A phenylalanine displayed on a helix was the most distinctive feature of this site. It belonged to an OmpA family protein from bacteria, a group in which many members hold the outer membrane to the cell wall. The sequence used may be a single domain of the protein.

Target sequence: MPDAATKLQIQELLNKIQDAYFDFARHTLRPDAETALRANSKTLSEIIQQYPDFRLTVEGYCDERGSDEFNMALGDARAKQAKDYLVSLGLPGGQLKTVSYGKEKQVCTEHDEDCWQKNRRAHLTQAQ

The binder was a nanobody, numbered here sequentially along its chain rather than by an antibody scheme.

Starting nanobody sequence: EVQLVESGGGLVQAGGSLRLSCVASGIILGNRLLAWYRQPPGNERDWVATILGTVTDYADSVKGRFTVSRDNAKNTLYLQMNSLEPEDTATYYCWDDTLDIWGQGTLVTVSS

In silico complex, binder last:
């Protein structure tokens, strides 16, 4: 584990990380999601260069619509698409893992498209 | 070239059943996210059912009556339609999420 100062530096870089957003019922990366992941890959490469033991979790999320079971599968597919794209850009696959939260951790609870879009995402965070 | 070709449509009386097929060529369906949509005459295309791996989801209007399934040995997506109603009259399309491609459609007409 890095010391406290290094943890703060990593967190500052992680604050620059962007979510990759998805269309309703899709797990395919949109062009804006690819752009975000390309920017993320540069930041993540910088982190890994400074801290080679760094590990990343790619979290997949869905909006509230549909069954819990389907949304767990869809979230997993979204996380895998984002991870695979990052690996294609040169990130070490062994340092990235995926998890799905389906519709369990909504960042927005209103029942409208603006809110649903915020929930349809892949979110990148430091693995524990 | 990649193609999705639907078949199995036709004229059926209310309460009847049909099974639609969507045969893929140029890709392996595998565990892809695939869906059925339908376009009633004079209306927009409506979502009907989706399959992702072994998990399925359905529009409320067809739950309990329609079943989506996949036969990977035949590279074919199916829609089993039971207890058909006149409101189910539409052209049915299969769709692949990864490539965002559609079949040409198969017409289902449900008479009262």
């Amino acid at each position: 584990m890095p010391d406290a100062a290094t943890k703060l530096q990593i967190q500052e870089l992680l604050n620059k990380i962007q979510d990759a957003y998805f269309d309703f019922a899709r797990h395919t990366l949109r062009p804006d999601a690819e752009t975000a992941l390309r920017a993320n890959s540069k930041t993540l490469s910088e982190i890994i260069q400074q801290y080679p033991d760094f590990r990343l979790t790619v979290e997949g999320y869905c909006d509230e619509r549909g069954s819990d079971e389907f949304n767990m599968a869809l979230g997993d597919a979204r996380a895998k698409q984002a991870k695979d794209y990052l690996v294609s850009l040169g990130l070490p696959g062994g340092q990235l893992k995926t998890v799905s939260y389906g519709k369990e951790k909504q960042v927005c609870t209103e029942h409208d498209e603006d809110c649903w879009q915020k929930n349809r995402r892949a979110h990148l965070t430091q693995a524990q | 070239e990649v193609q999705l070709v639907e078949s199995g449509g036709g004229l059926v009386q209310a309460g009847g059943s049909l099974r639609l097929s969507c045969v893929a060529s140029g890709i392996i369906l595998g565990n892809r996210l695939l869906a059925w949509y339908r376009q009633p005459p004079g209306n927009e295309r409506d979502w009907v059912a989706t399959i992702l791996g072994t998990v399925t989801d359905y529009a409320d209007s067809v739950k309990g009556r329609f079943t989506v399934s996949r036969d990977n040995a035949k590279n074919t997506l199916y829609l089993q339609m039971n207890s058909l109603e006149p409101e189910d009259t539409a052209t049915y399309y299969c769709w692949d999420d990864t490539l965002d491609i559609w079949g040409q459609g198969t017409l289902v007409t449900v008479s009262s």

The phenylalanine was Phe70 of the target. On the same helical face lay Glu69, Ala73 and Leu74, and beside them ran loops containing Phe24, Ala25, Arg26, His27, Thr28, Arg65 and Gly66. The site therefore combined a greasy patch with a polar, partly positive edge. In the starting model, the nanobody's second binding loop (CDR2) covered the helix through Thr50, Leu52, Val55 and Asp57, while Trp95 and Asp97 of the third loop (CDR3) met the target's Arg26 to Thr28 segment.

Structures and binding changes alike were computed by a model; none was measured. Each mutant was compared with the parent sequence, meaning the best design up to that point.

## Mutant D97T

The substitution replaced Asp97 in CDR3. In the parent sequence this aspartate formed a salt bridge with target Arg26 and lay against Arg26 and His27. Its side chain hydrogen-bonded to His27 and Thr28, and its backbone to Arg26 and Thr28. D97T was predicted to bind worse, and the parent sequence was retained. The model did not place Thr97 with confidence, so its contacts are unknown. Threonine has no negative charge to offer Arg26, which may have contributed.

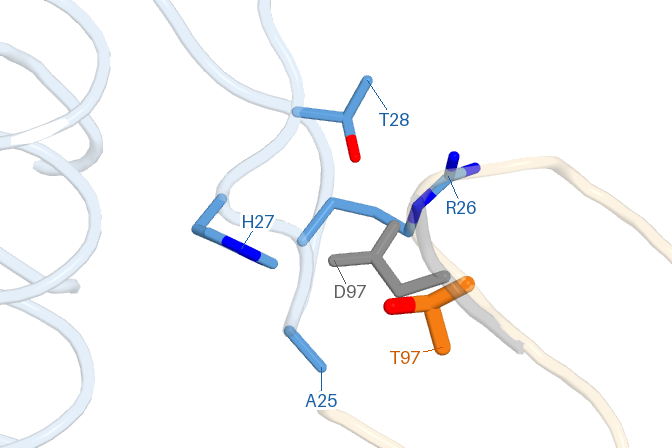
D97T modelled onto the earlier design's pose, with the old side chain in gray, the new one in orange and target residues Ala25, Arg26, His27 and Thr28 in blue. Only one of the repeated predictions is pictured each time, with dashes for its possible hydrogen bonds; the text goes by what most predictions agree on, which may be fewer bonds.

## Mutant V55I

Val55, in CDR2, rested against target residues Glu69, Phe70 and Ala73. Isoleucine is also hydrophobic but slightly larger. A predicted loss of binding followed, and valine was kept. No reliable position emerged for Ile55. The added bulk may have been hard to accommodate, although the model did not show where a clash would occur.

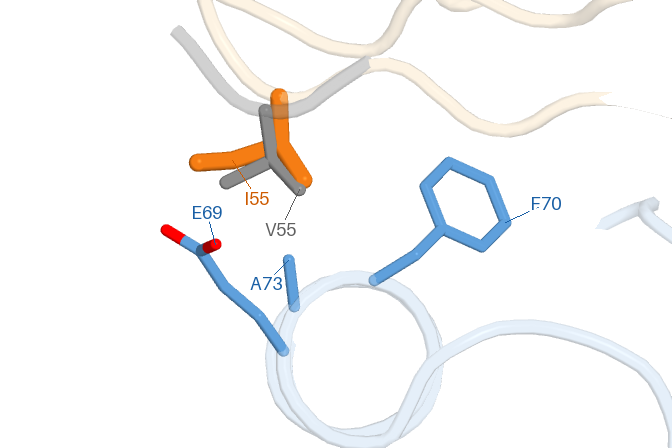
V55I beside target residues Glu69, Phe70 and Ala73.

## Mutant D97W

Position 97 was next changed to tryptophan, in place of the aspartate that bridged to target Arg26 and hydrogen-bonded to His27 and Thr28. The substitution was predicted to destabilize the complex, and Asp97 stayed in the parent sequence. The tryptophan could not be placed confidently. It is far larger than aspartate and uncharged, so it was probably a poor substitute among these polar partners.

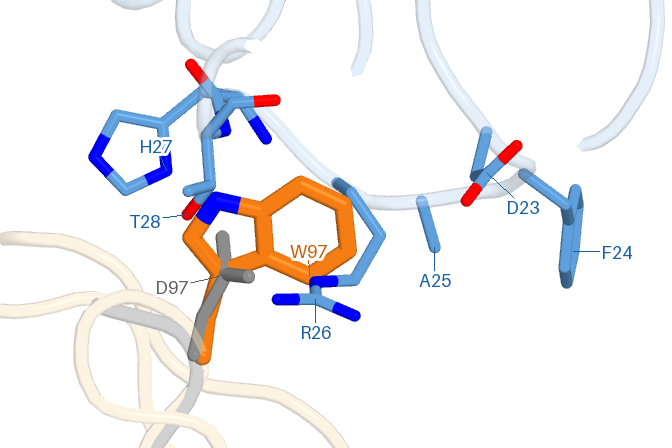
D97W modelled onto the earlier design's pose, near target residues Phe24, Arg26, His27 and Thr28.

## Mutant D57G

Asp57, near the end of CDR2, touched only Phe70 of the target. Glycine removed its side chain altogether. Predicted binding was unchanged, and the parent sequence was not replaced. Gly57 kept no more than a glancing contact with Phe70. The aspartate side chain had probably contributed little, as might be expected of a charged group facing an aromatic ring.

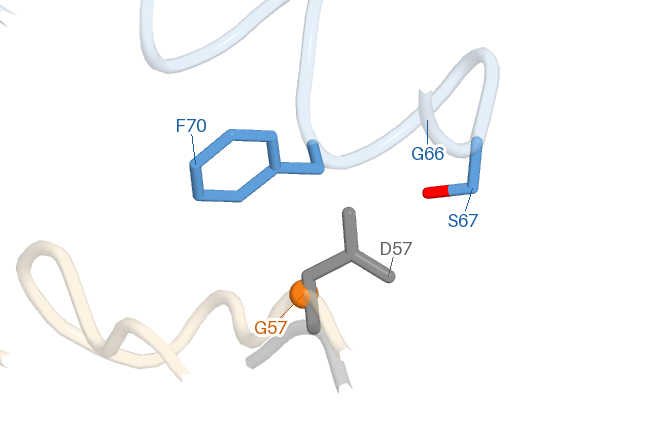
D57G near target residues Gly66, Ser67 and Phe70.

## Mutant D57W

The same aspartate, with its single contact to target Phe70, was replaced by tryptophan. The substitution was predicted to stabilize the complex by a large margin, and D57W was carried forward into the parent sequence. Trp57 reached Phe24, Ala25, Arg65 and Gly66 as well as Phe70. A broad aromatic surface probably suited this part of the target, where two phenylalanines lie within reach.

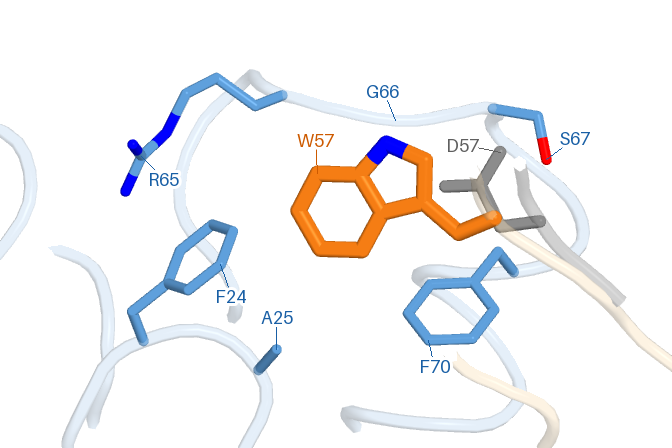
D57W with target residues Phe24, Ala25, Arg65, Gly66 and Phe70.

## Mutant L52R

Leu52, also in CDR2, sat against target residues Ala73 and Leu74 on the helix. Arginine put a long, positively charged side chain in its place. Predicted binding was greatly reduced, and leucine was retained. The model gave no trustworthy position for Arg52. A charged group was likely a poor match for the small, nonpolar surface that leucine had covered.

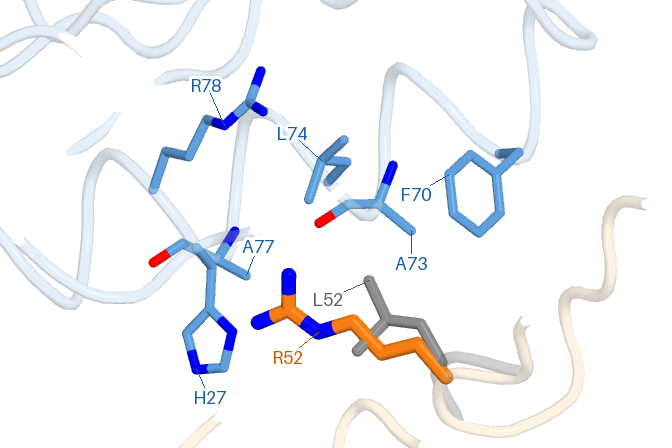
L52R modelled onto the earlier design's pose, near target residues Phe70, Ala73 and Leu74.

## Mutant L52P

Proline was then substituted for Leu52, the residue covering target Ala73 and Leu74. This mutant was predicted to bind much worse, leaving the parent sequence as it was. Pro52 had no dependable placement. Proline is nonpolar, but it is smaller than leucine and restricts the backbone; either property could have disturbed the contact.

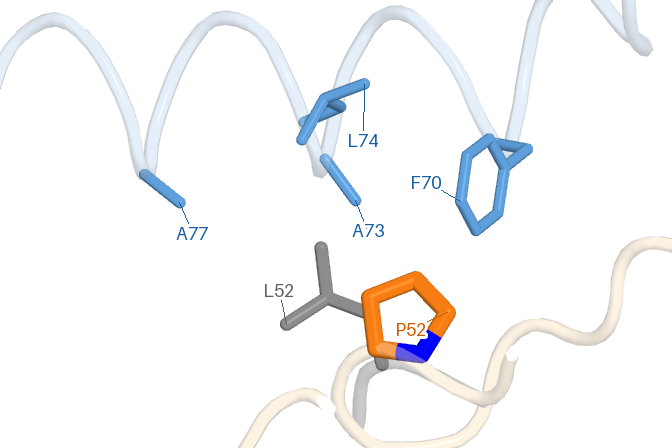
L52P modelled onto the earlier design's pose, near target residues Phe70, Ala73 and Leu74.

## Mutant L33Y

Leu33 belonged to the first binding loop, CDR1, and made only light contact with target residues Ala25, His27 and Leu74. Tyrosine brought a larger, aromatic side chain with a hydroxyl group. A large predicted loss resulted, and Leu33 remained. Where Tyr33 would settle was uncertain. Its greater size may have been the difficulty, despite the looseness of the original contacts.

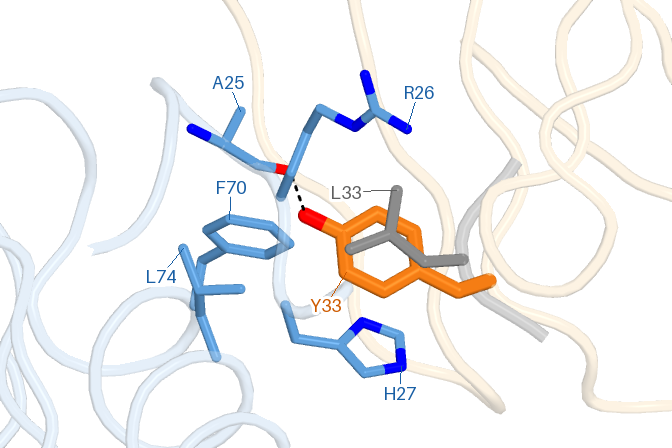
L33Y near target residues Ala25, His27 and Leu74.

## Mutant L33F

Phenylalanine tested the same position without the hydroxyl, again replacing the leucine that lightly touched target residues Ala25, His27 and Leu74. The substitution was predicted to destabilize the complex strongly and was not adopted. Phe33, too, lacked a confident placement. Because both aromatic residues fared badly, the hydroxyl alone cannot account for the tyrosine result; ring size is the more likely common cause.

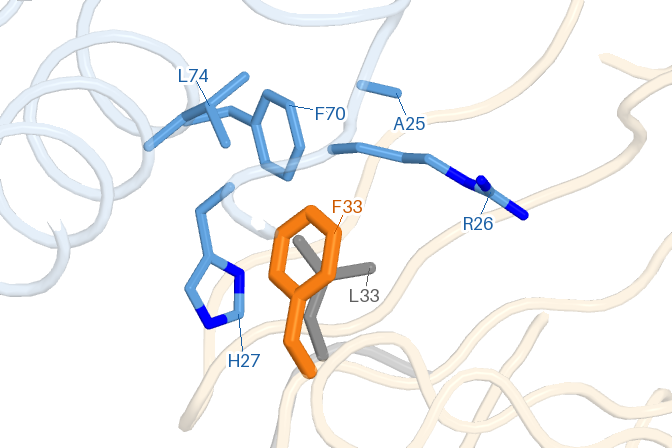
L33F near target residues Ala25, His27 and Leu74.

## Mutant D97N

Asparagine replaced Asp97, which still held its salt bridge to target Arg26 and its hydrogen bonds to the Arg26 to Thr28 segment. Asparagine is close to aspartate in size but neutral. Predicted binding fell sharply, so the aspartate was kept. The contacts of Asn97 could not be modelled with confidence. With size nearly constant, the lost negative charge is a reasonable suspect.

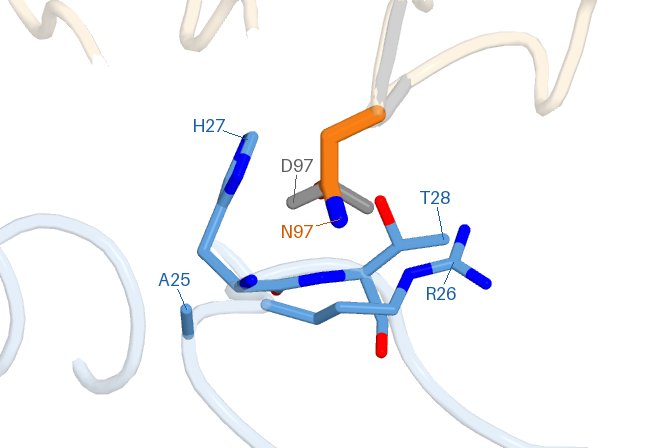
D97N modelled onto the earlier design's pose, near target residues Arg26, His27 and Thr28.

## Mutant L52M

Methionine was the mildest of the changes made to Leu52, whose partners were target residues Ala73 and Leu74. It is hydrophobic, but longer and more flexible. Even so, the mutant was predicted to bind far worse, and the parent sequence stood. Met52 was not confidently positioned. Greasy character alone was evidently not enough in the model; leucine's compact, branched shape may also have mattered.

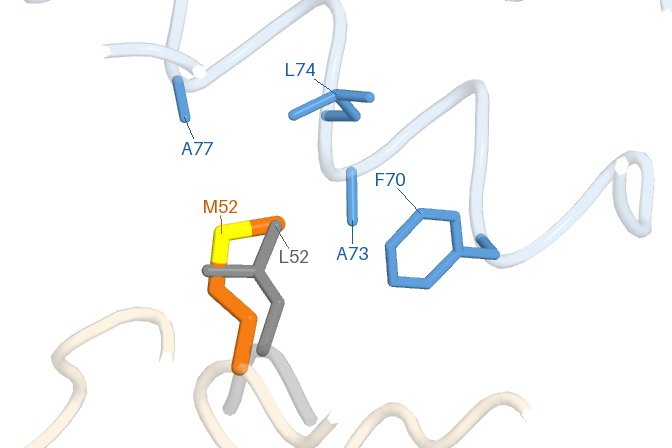
L52M near target residues Phe70, Ala73 and Leu74.

## Mutant D100S

Asp100, in CDR3, formed a salt bridge with target Arg26. Serine removed that charge. The substitution was predicted to stabilize the complex, and D100S joined D57W in the parent sequence. Ser100 merely grazed Thr28. Nearby, the Asp97 side chain gained a hydrogen bond to the backbone of Thr28, while the Asp97 backbone lost its bond to Arg26. This exchange does not clearly explain the gain, since a salt bridge was given up.

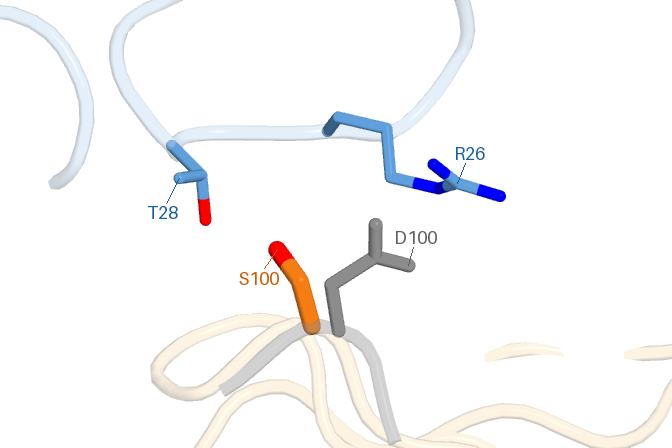
D100S near target residues Arg26 and Thr28.

## Mutant V55A

In the updated parent sequence, Val55 touched target residues Glu69 and Phe70. Alanine shortened this side chain. A large predicted loss followed, and valine was retained. Ala55 still met Phe70 but no longer reached Glu69. The smaller side chain probably covered too little of the helix.

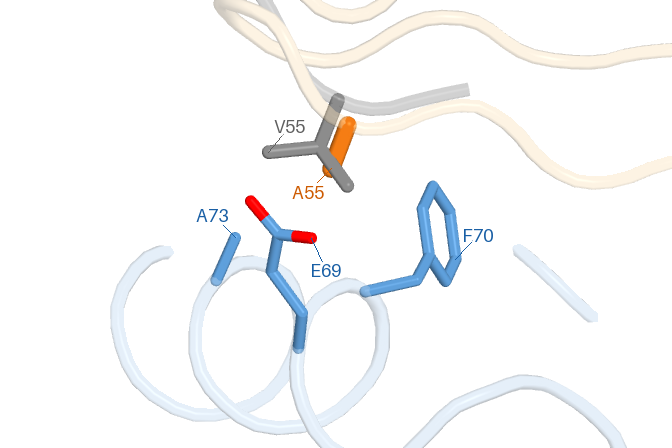
V55A near target residues Glu69, Phe70 and Ala73.

## Mutant W57D

This substitution returned position 57 to its original aspartate, now alongside Ser100. Trp57 had been in contact with target residues Phe24, Ala25, Arg65, Gly66 and Phe70. The reversal was predicted to bind worse, and tryptophan stayed. Asp57 touched only Phe70, consistent with the value of a wide aromatic surface here.

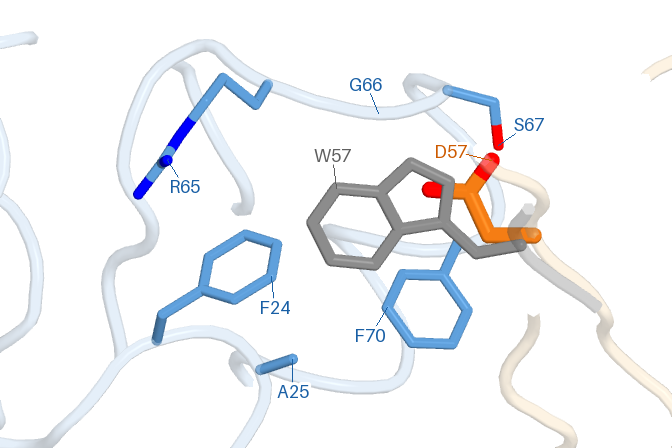
W57D near target residues Phe24, Ala25, Arg65, Gly66 and Phe70.

## Mutant W57F

Phenylalanine, a smaller aromatic residue, took the place of Trp57 and its five target contacts. Predicted binding was improved, and W57F entered the parent sequence. Phe57 kept Phe24, Arg65, Gly66 and Phe70 but gave up Ala25, while Asp97 lost its salt bridge to Arg26. Fewer contacts accompanied a better prediction, so the contacts do not explain it; a single ring may simply have fitted more easily.

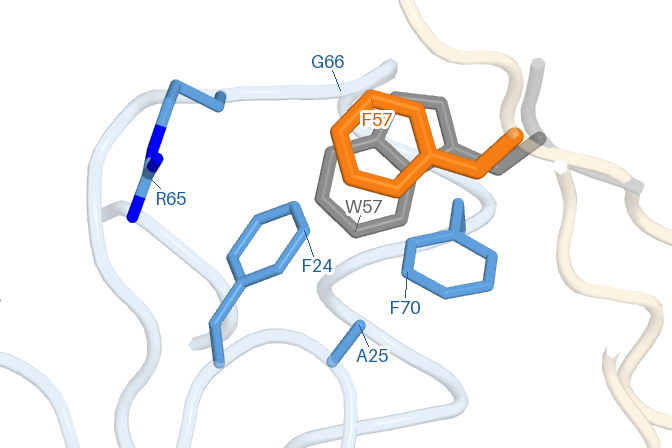
W57F near target residues Phe24, Ala25, Arg65, Gly66 and Phe70.

## Mutant D97S

Asp97 no longer formed a salt bridge in this parent sequence, but it still lay against target Arg26 and His27. Its side chain hydrogen-bonded to His27 and Thr28, including their backbones, and its own backbone bonded to Thr28. With serine, predicted binding was greatly reduced, and the substitution was not adopted. Ser97 had no confident placement. It is shorter than aspartate and uncharged, so it may have been unable to maintain the same bonds.

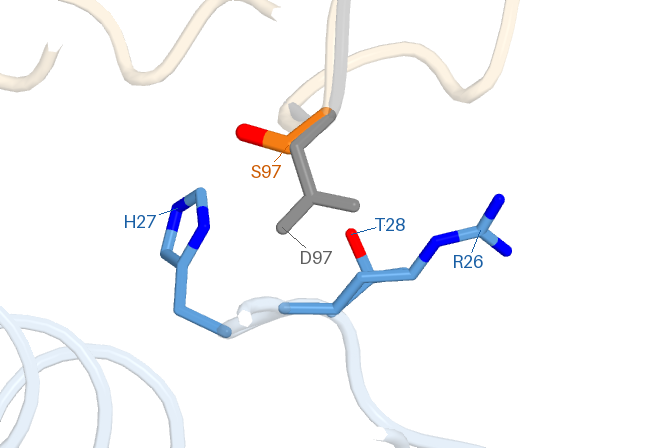
D97S modelled onto the earlier design's pose, near target residues Arg26, His27 and Thr28.

## Final sequence

The best design overall was the parent sequence left after these mutants. It differed from the starting nanobody by D57F and D100S, and was predicted to bind far better.

Final nanobody sequence: EVQLVESGGGLVQAGGSLRLSCVASGIILGNRLLAWYRQPPGNERDWVATILGTVTFYADSVKGRFTVSRDNAKNTLYLQMNSLEPEDTATYYCWDDTLSIWGQGTLVTVSS

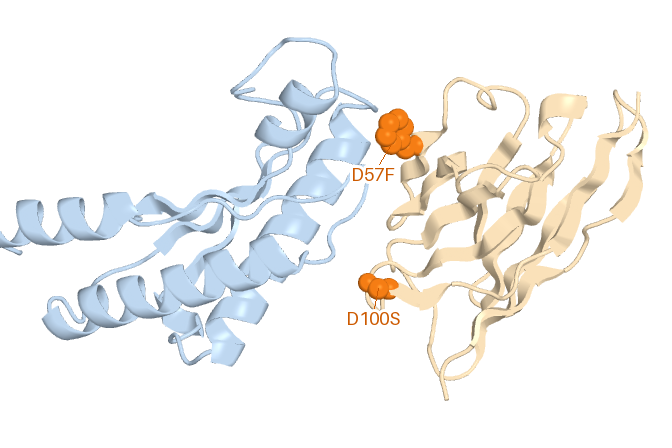
The whole final complex, with the target in pale blue, the nanobody in pale orange and the side chains that differ from the start as orange spheres.

## What this site favored in a binder

The predictions favored an aromatic residue at position 57, set against target Phe24, Arg65, Gly66 and Phe70. Phenylalanine ranked above tryptophan, and both above aspartate; glycine was no better than aspartate.

Compact hydrophobic residues were favored at the helix. Leu52 covered Ala73 and Leu74, and arginine, proline and methionine all did much worse there. Val55 met Glu69 and Phe70, and neither a larger isoleucine nor a smaller alanine matched it. Leu33, near His27, was best left free of aromatic rings.

Aspartate was favored at position 97, facing Arg26, His27 and Thr28. Threonine, tryptophan, asparagine and serine were all predicted to be worse. Its hydrogen bonds persisted in the final model while its salt bridge did not, so the salt bridge itself may not be essential. A second acidic residue, at position 100, was not favored over serine, though the reason remains unclear.

Thr50 and Trp95 also touched the target, at Phe70 and Arg26 respectively, but neither was varied, so their importance is untested even in the model.